# Designing a minibinder against ribosomal protein bL12c

An isoleucine flanked by arginines and lysines was the most distinctive residue of this site on the large ribosomal subunit protein bL12c from Mesangiospermae. A 74-residue helical minibinder was varied against it. All structures here were modelled, and every reported effect rests on a computed assessment of the interface rather than a measurement.

Target sequence: MSRINSARLTAADAPPVVEEKTEFDVVIDEVPSNARIATIKAVRALTNLALKEAKELIEGLPKKFKEGVSQEEAEEAKKQLEEAGAKVSIA

Starting binder: MSKAERARRIKRLARDMLRPEDMHQLESLEELIEVYVEENPDKLSEEEMIEELKSLARVAFPESFRAWKRRNNQ

Folding the sequences together gives this model.
């Protein structure tokens, strides 16, 4: 009976397990006063929130804007919000 | 008064409220007023629309709103 020793490697002996993160949260950290209208518009374009909800989001910063989205969606949201003038983090 | 005329009066008030530093955002502010009208068909009295404009200005243009309140003794 021959054994293949490479089949006995565990996570402890393997290369670091690169956990491919597939879900990301987008956090709006801050919106300067001169960018708040543009940010409200960007938020509504990205999420379809009602105007009242978008205003409340901007007033309650820092706040999670999107949760559990793909990396591409998170980066696109961050890009659009930064173009509006917001400070944005992906977690 | 028609909804269109009331919206036009509110947009003129929006223009009066913004300082020169904020005037480049007037069209965007006007767009949000139209969004309010679309989302709140049962809350379109002049008083309700003025309060919404004040709410937007307080959130987005605090310096313009404060200056406007001083000019209008509010």
């Amino acid at each position: 009976m021959s054994r293949i020793n490479s089949a006995r490697l565990t996570a402890a002996d393997a290369p670091p397990v690169v956990e491919e993160k597939t879900e990301f949260d987008v956090v709006i950290d801050e919106v300067p006063s001169n960018a708040r209208i543009a940010t409200i518009k960007a938020v509504r374009a990205l999420t379809n929130l009602a105007l009242k909800e978008a205003k409340e989001l901007i007033e309650g910063l820092p706040k999670k804007f999107k949760e559990g989205v793909s990396q591409e969606e998170a980066e696109e949201a961050k890009k659009q919000l930064e173009e509006a003038g917001a400070k944005v983090s992906i977690a | 008064m028609s909804k269109a005329e009331r919206a036009r009066r509110i947009k003129r008030l929006a223009r009066d409220m913004l300082r020169p530093e904020d005037m480049h955002q007037l069209e965007s502010l006007e767009e949000l007023i139209e969004v309010y009208v679309e989302e709140n068909p049962d809350k379109l009295s002049e008083e309700e629309m003025i309060e919404e404009l004040k709410s937007l200005a307080r959130v987005a243009f605090p310096e313009s709103f404060r200056a406007w309140k001083r000019r209008n003794n509010q």

The isoleucine was the target's Ile37, which together with Ile40 and Leu51 formed a hydrophobic patch. Around it lay the target's Arg36, Lys41, Arg44, Lys55 and Glu59, and the binder met this surface mainly with helices 2 and 3. All substitutions below are in the binder, and each candidate was compared with its parent, the best design up to that point.

## 1. p.Leu29Val

Variant p.Leu29Val had a much lower predicted affinity than the parent. In helix 2, Leu29 had only grazed the target's Ile37, whereas valine rested against it, as the binder's Leu56 now did too. Elsewhere, binder Arg58 lost its salt bridge to target Glu59, and binder Glu39 left target Ala50. Those losses may have outweighed the added packing, and the starting design stayed the parent.

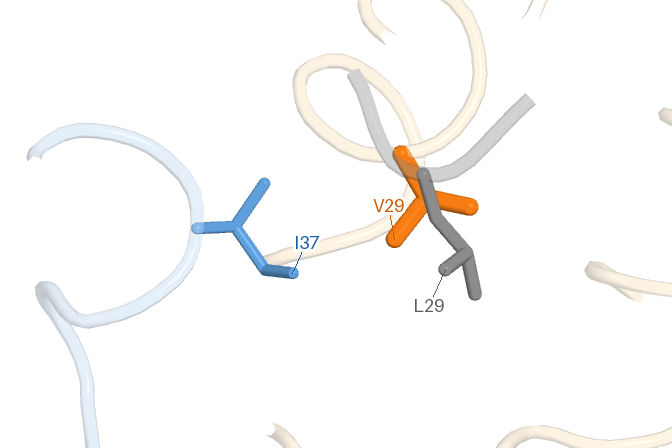
The p.Leu29Val substitution beside target Ile37, with the old side chain in gray, the new one in orange and the target in blue. Here and below, any dashes link polar atoms that lie close in one sampled model; the discussion ignores those that don't recur across predictions.

## 2. p.Gln25Asp and p.Leu56Glu

If p.Gln25Asp and p.Leu56Glu were made, binding would probably be severely compromised. Gln25 in helix 2 had brushed the target's Asn34 and Ile37, while Leu56 in helix 3 had lain against its Leu51 and Lys55. The candidate could not be placed reliably on the target, so its contacts were unknown, and it was dropped. Putting a carboxylate against a hydrophobic patch is a plausible cause, although neither substitution was tested alone.

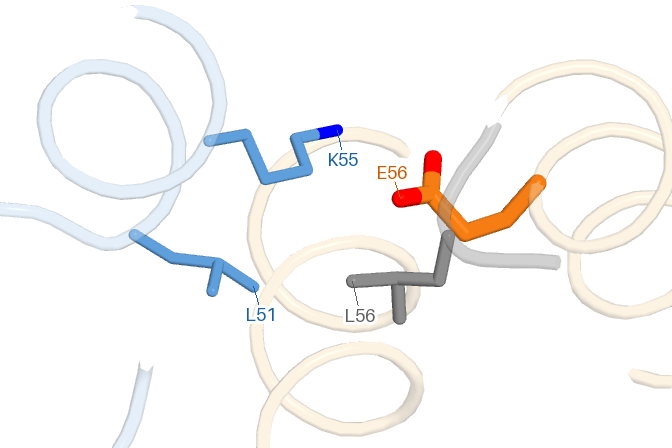
The p.Leu56Glu substitution, laid onto the parent's pose, near target Leu51 and Lys55.

## 3. p.Ser28Asp, p.Tyr36Met and p.Val59Phe

With p.Ser28Asp, p.Tyr36Met and p.Val59Phe included, the binder was predicted to outbind the parent. In helix 2, Asp28 turned serine's hydrogen bond with target Lys41 into a salt bridge, and Met36 stayed as marginal to target Leu51 as tyrosine had been. In helix 3, Phe59 kept valine's backbone hydrogen bond to target Arg36 and its contact with Glu59, and also spread across the target's Arg36, Lys55 and Ile58.

An aromatic ring can lie along the aliphatic stems of charged residues, so either that or the new charge pair could have offset the lost salt bridge from binder Glu52 to target Lys55. All three substitutions were carried forward.

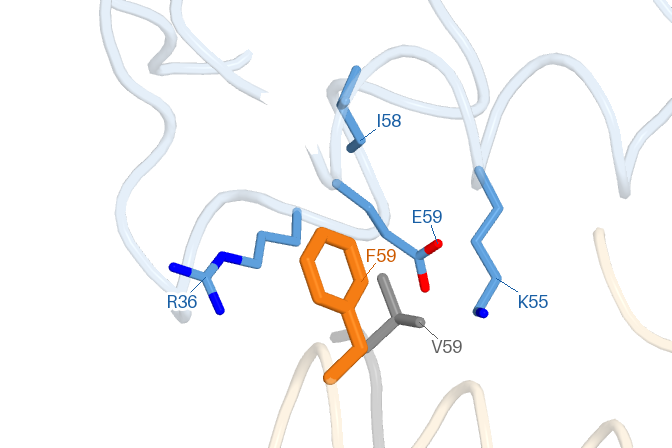
The p.Val59Phe substitution among target Arg36, Lys55, Ile58 and Glu59.

## 4. p.Glu31Trp and p.Val35Tyr

Once p.Glu31Trp and p.Val35Tyr were made, the modelled interaction was undermined. Both sat in helix 2. Trp31 leaned on target Lys41 but could not replace glutamate's salt bridge, and Tyr35 engaged target Arg44 no more than valine had. Binder Glu39 also lost its salt bridge to Arg44, though binder Asp42 picked one up. Aromatic bulk seemed a poor trade along this charged edge, and the pair was discarded.

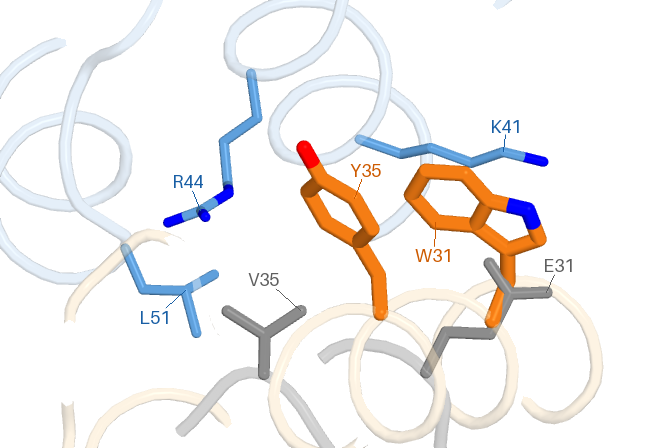
The p.Glu31Trp and p.Val35Tyr substitutions with target Lys41, Arg44 and Leu51.

## 5. p.Val35Gln

For p.Val35Gln alone, predicted affinity was higher than the parent's. Valine had scarcely reached target Arg44, whereas glutamine made a hydrogen bond to it, presumably because it is longer and its amide can accept a bond from the guanidinium group. Packing also appeared between binder Glu31 and target Lys41, binder Glu52 and target Lys52, and binder Leu56 and target Leu51. This candidate became the parent.

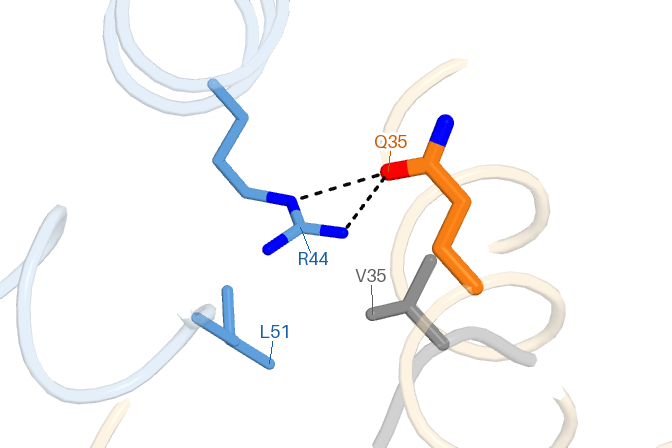
The p.Val35Gln substitution near target Arg44 and Leu51.

## 6. p.Met23Leu

Were p.Met23Leu made, binding would probably be about the same. Neither side chain at this helix 2 position kept up any contact with the target, so a conservative exchange had little to alter. Met23 was retained.

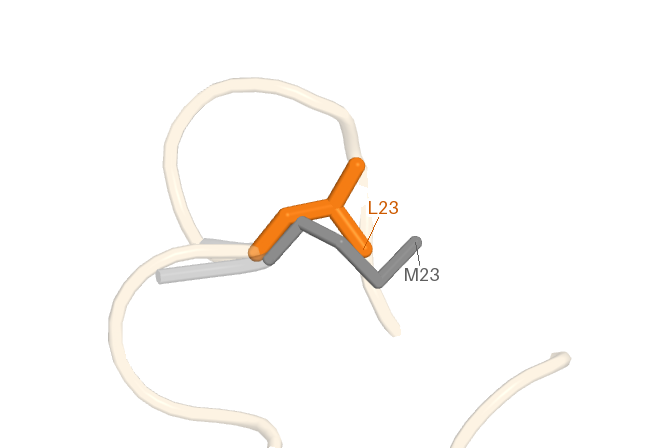
The p.Met23Leu substitution, with no target residue close enough to be drawn.

## 7. p.Leu29Arg, p.Glu31Met and p.Met36Glu

Carrying p.Leu29Arg, p.Glu31Met and p.Met36Glu, the binder was expected to fall far short of the parent. In the parent, Leu29 had settled against target Ile37 and Met36 against target Leu51, and their charged replacements hardly touched those residues. Met31 still lay along target Lys41, but without the salt bridge. Helix 2 now offered charge to hydrophobic partners and a nonpolar group to a charged one, any of which could have hurt. None was kept.

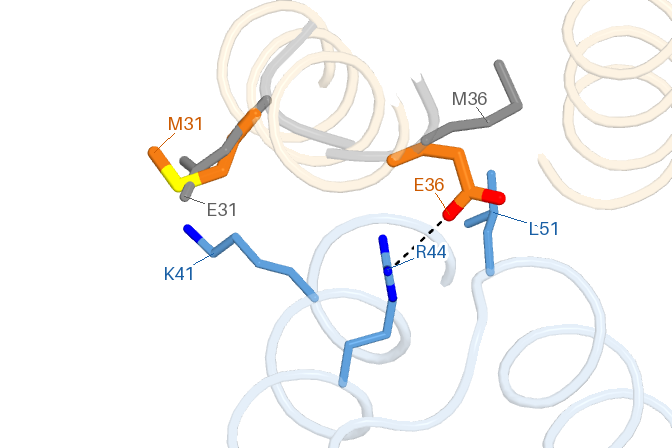
The p.Glu31Met and p.Met36Glu substitutions with target Lys41, Arg44 and Leu51.

## 8. p.Leu29Val

Once p.Leu29Val was made in this parent, the predicted interaction was essentially preserved. Valine met target Ile37 just as leucine had. Binder Leu32 gained contact with Ile37, while binder Glu31 lost its packing against target Lys41. The contrast with candidate 1 suggested that this substitution's effect depended on the surrounding sequence. The parent stayed as it was.

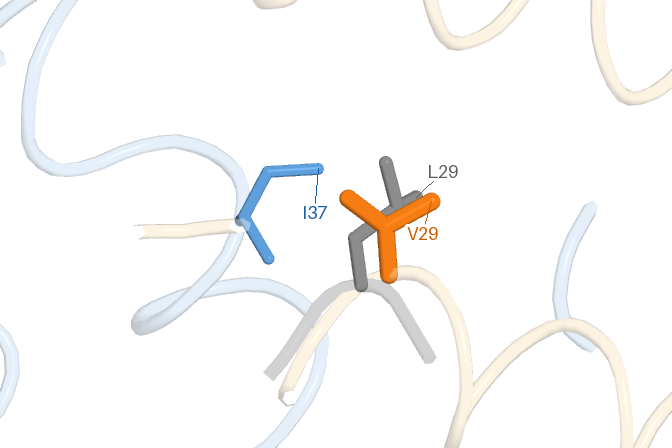
The p.Leu29Val substitution next to target Ile37.

## 9. p.Glu39Gln, p.Glu52Gln and p.Phe59Arg

The variant with p.Glu39Gln, p.Glu52Gln and p.Phe59Arg had a lower predicted affinity than the parent. Gln39 in helix 2 reduced a salt bridge with target Arg44 to a hydrogen bond, while Gln52 in helix 3 still touched target Lys52. Arg59 formed a salt bridge with target Glu59, but it brought positive charge close to target Arg36 and gave up the ring's contacts with the target's Ile40, Lys55 and Ile58. The new charge pair apparently did not cover the combined losses, and the set was dropped.

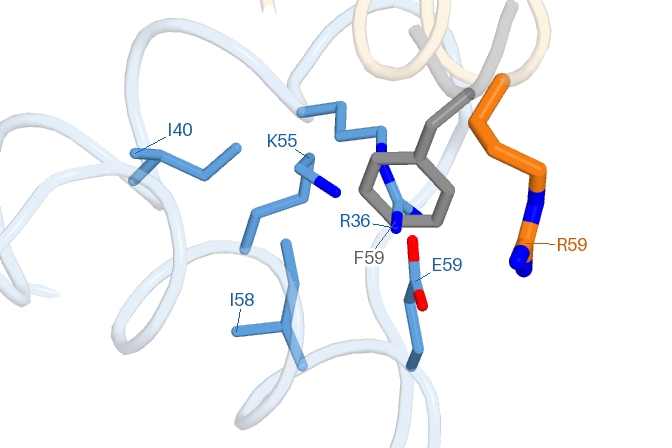
The p.Phe59Arg substitution among target Arg36, Ile40, Lys55, Ile58 and Glu59.

## 10. p.Phe61Tyr

If p.Phe61Tyr were made, binding would probably suffer badly. Position 61 lay in the loop after helix 3, and both rings rested on target Ile37, so the contacts did not explain the result. The extra hydroxyl may have been hard to accommodate in a nonpolar spot. Tyrosine was not adopted.

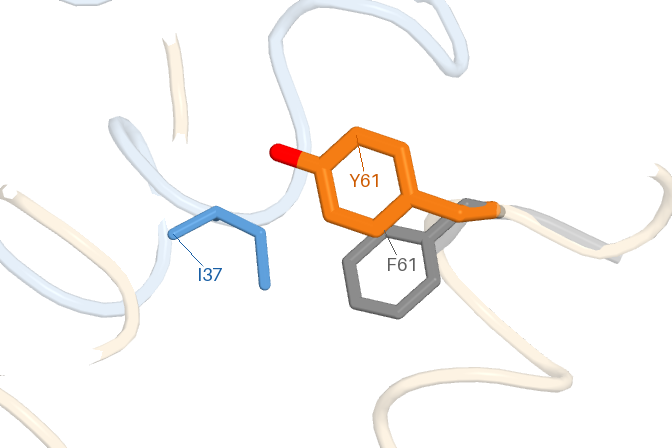
The p.Phe61Tyr substitution beside target Ile37.

## 11. p.Gln35Glu, p.Phe59Val and p.Ala60Leu

As long as p.Gln35Glu, p.Phe59Val and p.Ala60Leu were included, the binder was predicted to underperform the parent by a wide margin. Glu35 turned the hydrogen bond with target Arg44 into a salt bridge, but Val59 lost the ring's packing against target Arg36 and Ile40. At the end of helix 3, Leu60 reached the target's Arg36, Ile37 and Ile40, where alanine had touched only Ile37. Binder Leu29 and Leu56 meanwhile came off Ile37, hinting that the added bulk displaced its neighbours. The parent was kept.

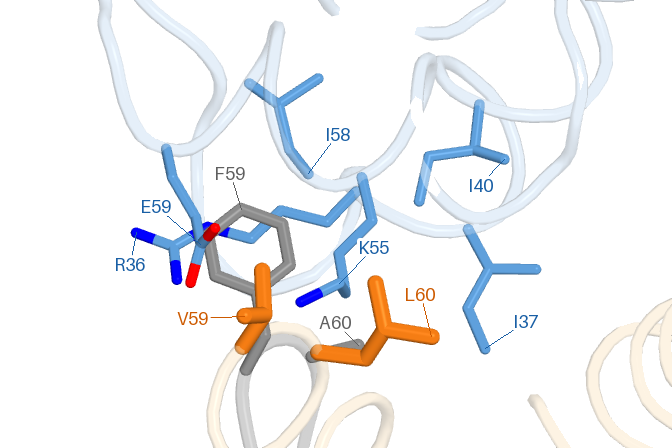
The p.Phe59Val and p.Ala60Leu substitutions with target Arg36, Ile37, Ile40, Lys55, Ile58 and Glu59.

## 12. p.Asp28Glu, p.Ser55Asp and p.Ala60Leu

After p.Asp28Glu, p.Ser55Asp and p.Ala60Leu were made, the computed interaction was greatly weakened. Glu28 kept the salt bridge to target Lys41, but its packing shifted to target Ile37. Despite a complementary charge, Asp55 in helix 3 only skimmed target Lys55, to which serine had been hydrogen bonded. Leu60 added contact with target Arg36, and binder Leu29 again left Ile37. That recurrence fitted the idea of crowding at position 60 without proving it. All three were discarded.

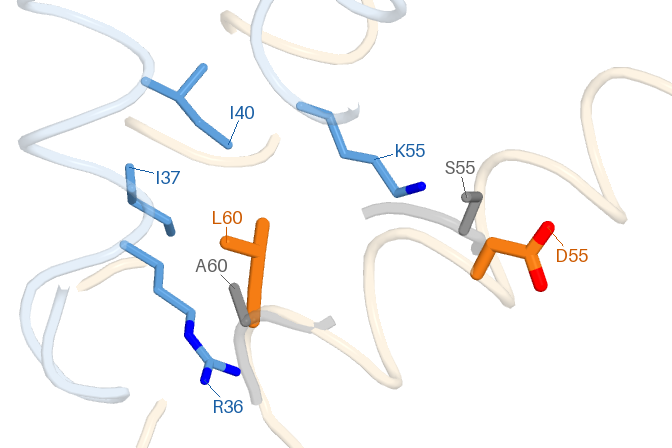
The p.Ala60Leu and p.Ser55Asp substitutions with target Arg36, Ile37, Ile40 and Lys55.

## 13. p.Asp28Glu and p.Leu56Ile

With p.Asp28Glu and p.Leu56Ile, predicted affinity was far below the parent's. Glu28 again held the salt bridge to target Lys41 while lying against the target's Ile37 and, this time, Ala38. Leu56 had spanned the target's Ile37, Leu51 and Lys55, but isoleucine reached only Leu51. Branching closer to the backbone may have given it the wrong shape for this patch, although Glu28 could share the blame. Neither was kept.

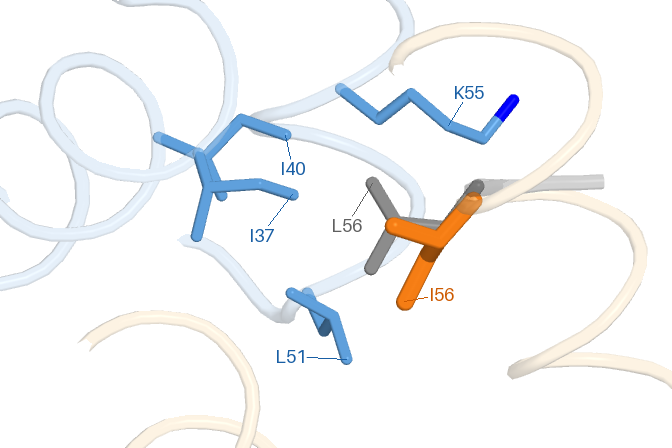
The p.Leu56Ile substitution near target Ile37, Ile40, Leu51 and Lys55.

## 14. p.Asp28Ala and p.Phe59Val

Making p.Asp28Ala and p.Phe59Val would probably compromise binding. Ala28 touched the target's Ile37 and Ala38 but gave up the salt bridge to Lys41, and Val59 again fell short of packing against target Arg36 and Ile40. Binder His24 and Gln25 made new contacts, which apparently did not compensate. The result supported the value of Asp28 and Phe59 without separating them, and both stayed.

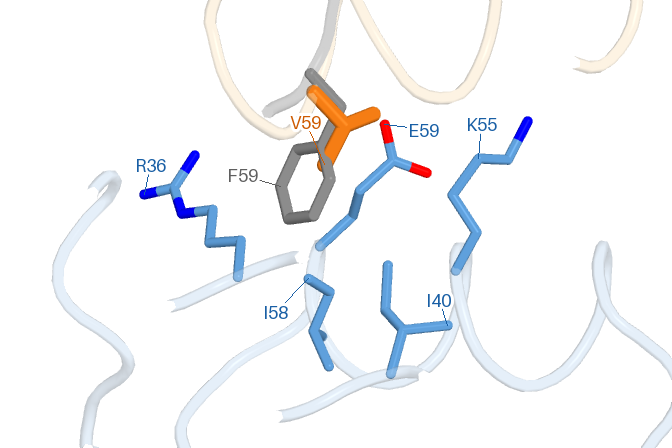
The p.Phe59Val substitution among target Arg36, Ile40, Lys55, Ile58 and Glu59.

## 15. p.Glu31Arg, p.Glu39Arg and p.Leu56Ile

A binder including p.Glu31Arg, p.Glu39Arg and p.Leu56Ile was expected to trail the parent badly. The charge reversals removed salt bridges to the target's Lys41 and Arg44: Arg31 made little contact with the lysine, and Arg39 sat close to the like-charged arginine. Ile56 once more reached only target Leu51. Repulsion and poorer packing were both plausible causes, and the parent stood.

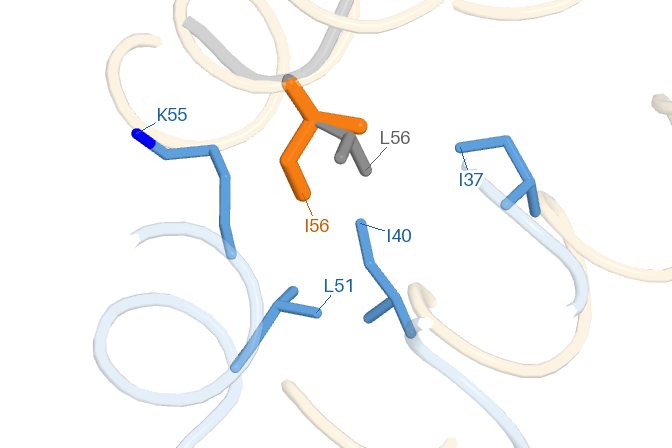
The p.Leu56Ile substitution with target Ile37, Ile40, Leu51 and Lys55.

## 16. p.Leu29Val and p.Phe61Leu

Once p.Leu29Val and p.Phe61Leu were made, the predicted interaction was strengthened. Both new side chains contacted target Ile37, as the old ones had, and binder Ala60 gained contact with target Arg36. Because p.Leu29Val alone had changed little in this same parent, the gain probably came from Leu61, by itself or in concert with Val29. The contacts said little about why, but a smaller aliphatic group may have fitted Ile37 more closely than a ring. Both were carried forward.

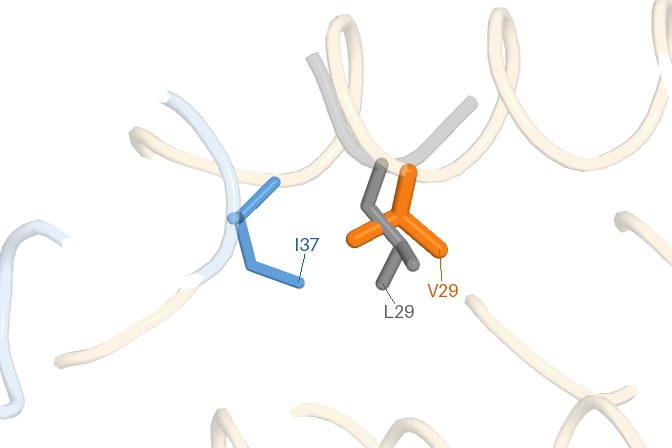
The p.Leu29Val substitution against target Ile37.

## 17. p.Leu56Tyr and p.Leu61Arg

The variant combining p.Leu56Tyr and p.Leu61Arg had a much lower predicted affinity than the parent. Leu56 had covered the target's Ile37 and Leu51, and Leu61 had also rested on Ile37. No dependable binding arrangement emerged for the candidate, so new contacts could not be read. A bulky phenol and a positive charge may each have been ill suited to the hydrophobic patch, and the pair was dropped.

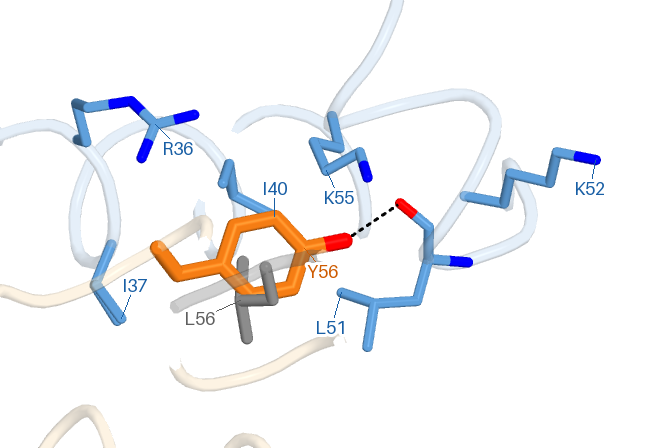
The p.Leu56Tyr substitution near target Arg36, Ile37, Ile40, Leu51, Lys52 and Lys55.

## What this target wants from a binder

Candidate 16 was the best overall, with a confidently modelled interface and far better predicted binding than the start. It carried p.Ser28Asp, p.Leu29Val, p.Val35Gln, p.Tyr36Met, p.Val59Phe and p.Phe61Leu.

Final binder: MSKAERARRIKRLARDMLRPEDMHQLEDVEELIEQMVEENPDKLSEEEMIEELKSLARFALPESFRAWKRRNNQ

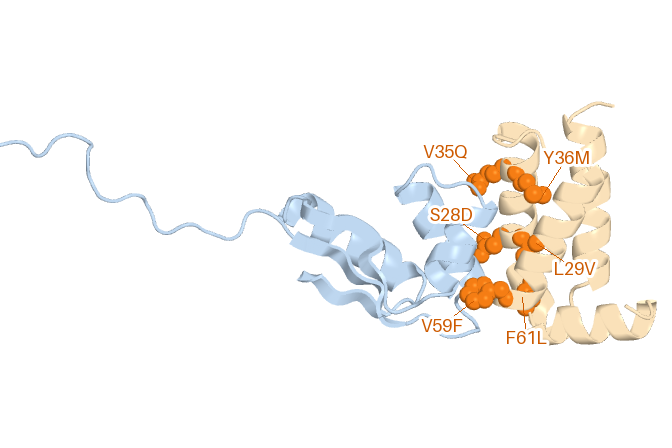
The whole final complex, with the target in pale blue, the binder in pale orange and the side chains that differ from the start as orange spheres.

The predictions favored compact aliphatic side chains over the target's Ile37, Ile40 and Leu51, supplied by the binder's Val29, Leu32, Leu56, Ala60 and Leu61. An aromatic ring suited binder position 59, where phenylalanine stretched across the target's Arg36, Ile40, Lys55, Ile58 and Glu59. Along the basic rim, they favored acids and hydrogen bond acceptors: binder Asp28 and Glu31 for target Lys41, binder Gln35 and Glu39 for target Arg44, and binder Ser55 for target Lys55.

They disfavored tyrosine at binder position 61 and, in combined substitutions, charge on the hydrophobic patch, arginine facing the basic rim, loss of the acids, replacement of Leu56 or Phe59, and extra bulk at position 60. Only the preferences at positions 35 and 61 were backed by a clear effect from a single substitution that agreed with the other candidates, so the rest remained more tentative.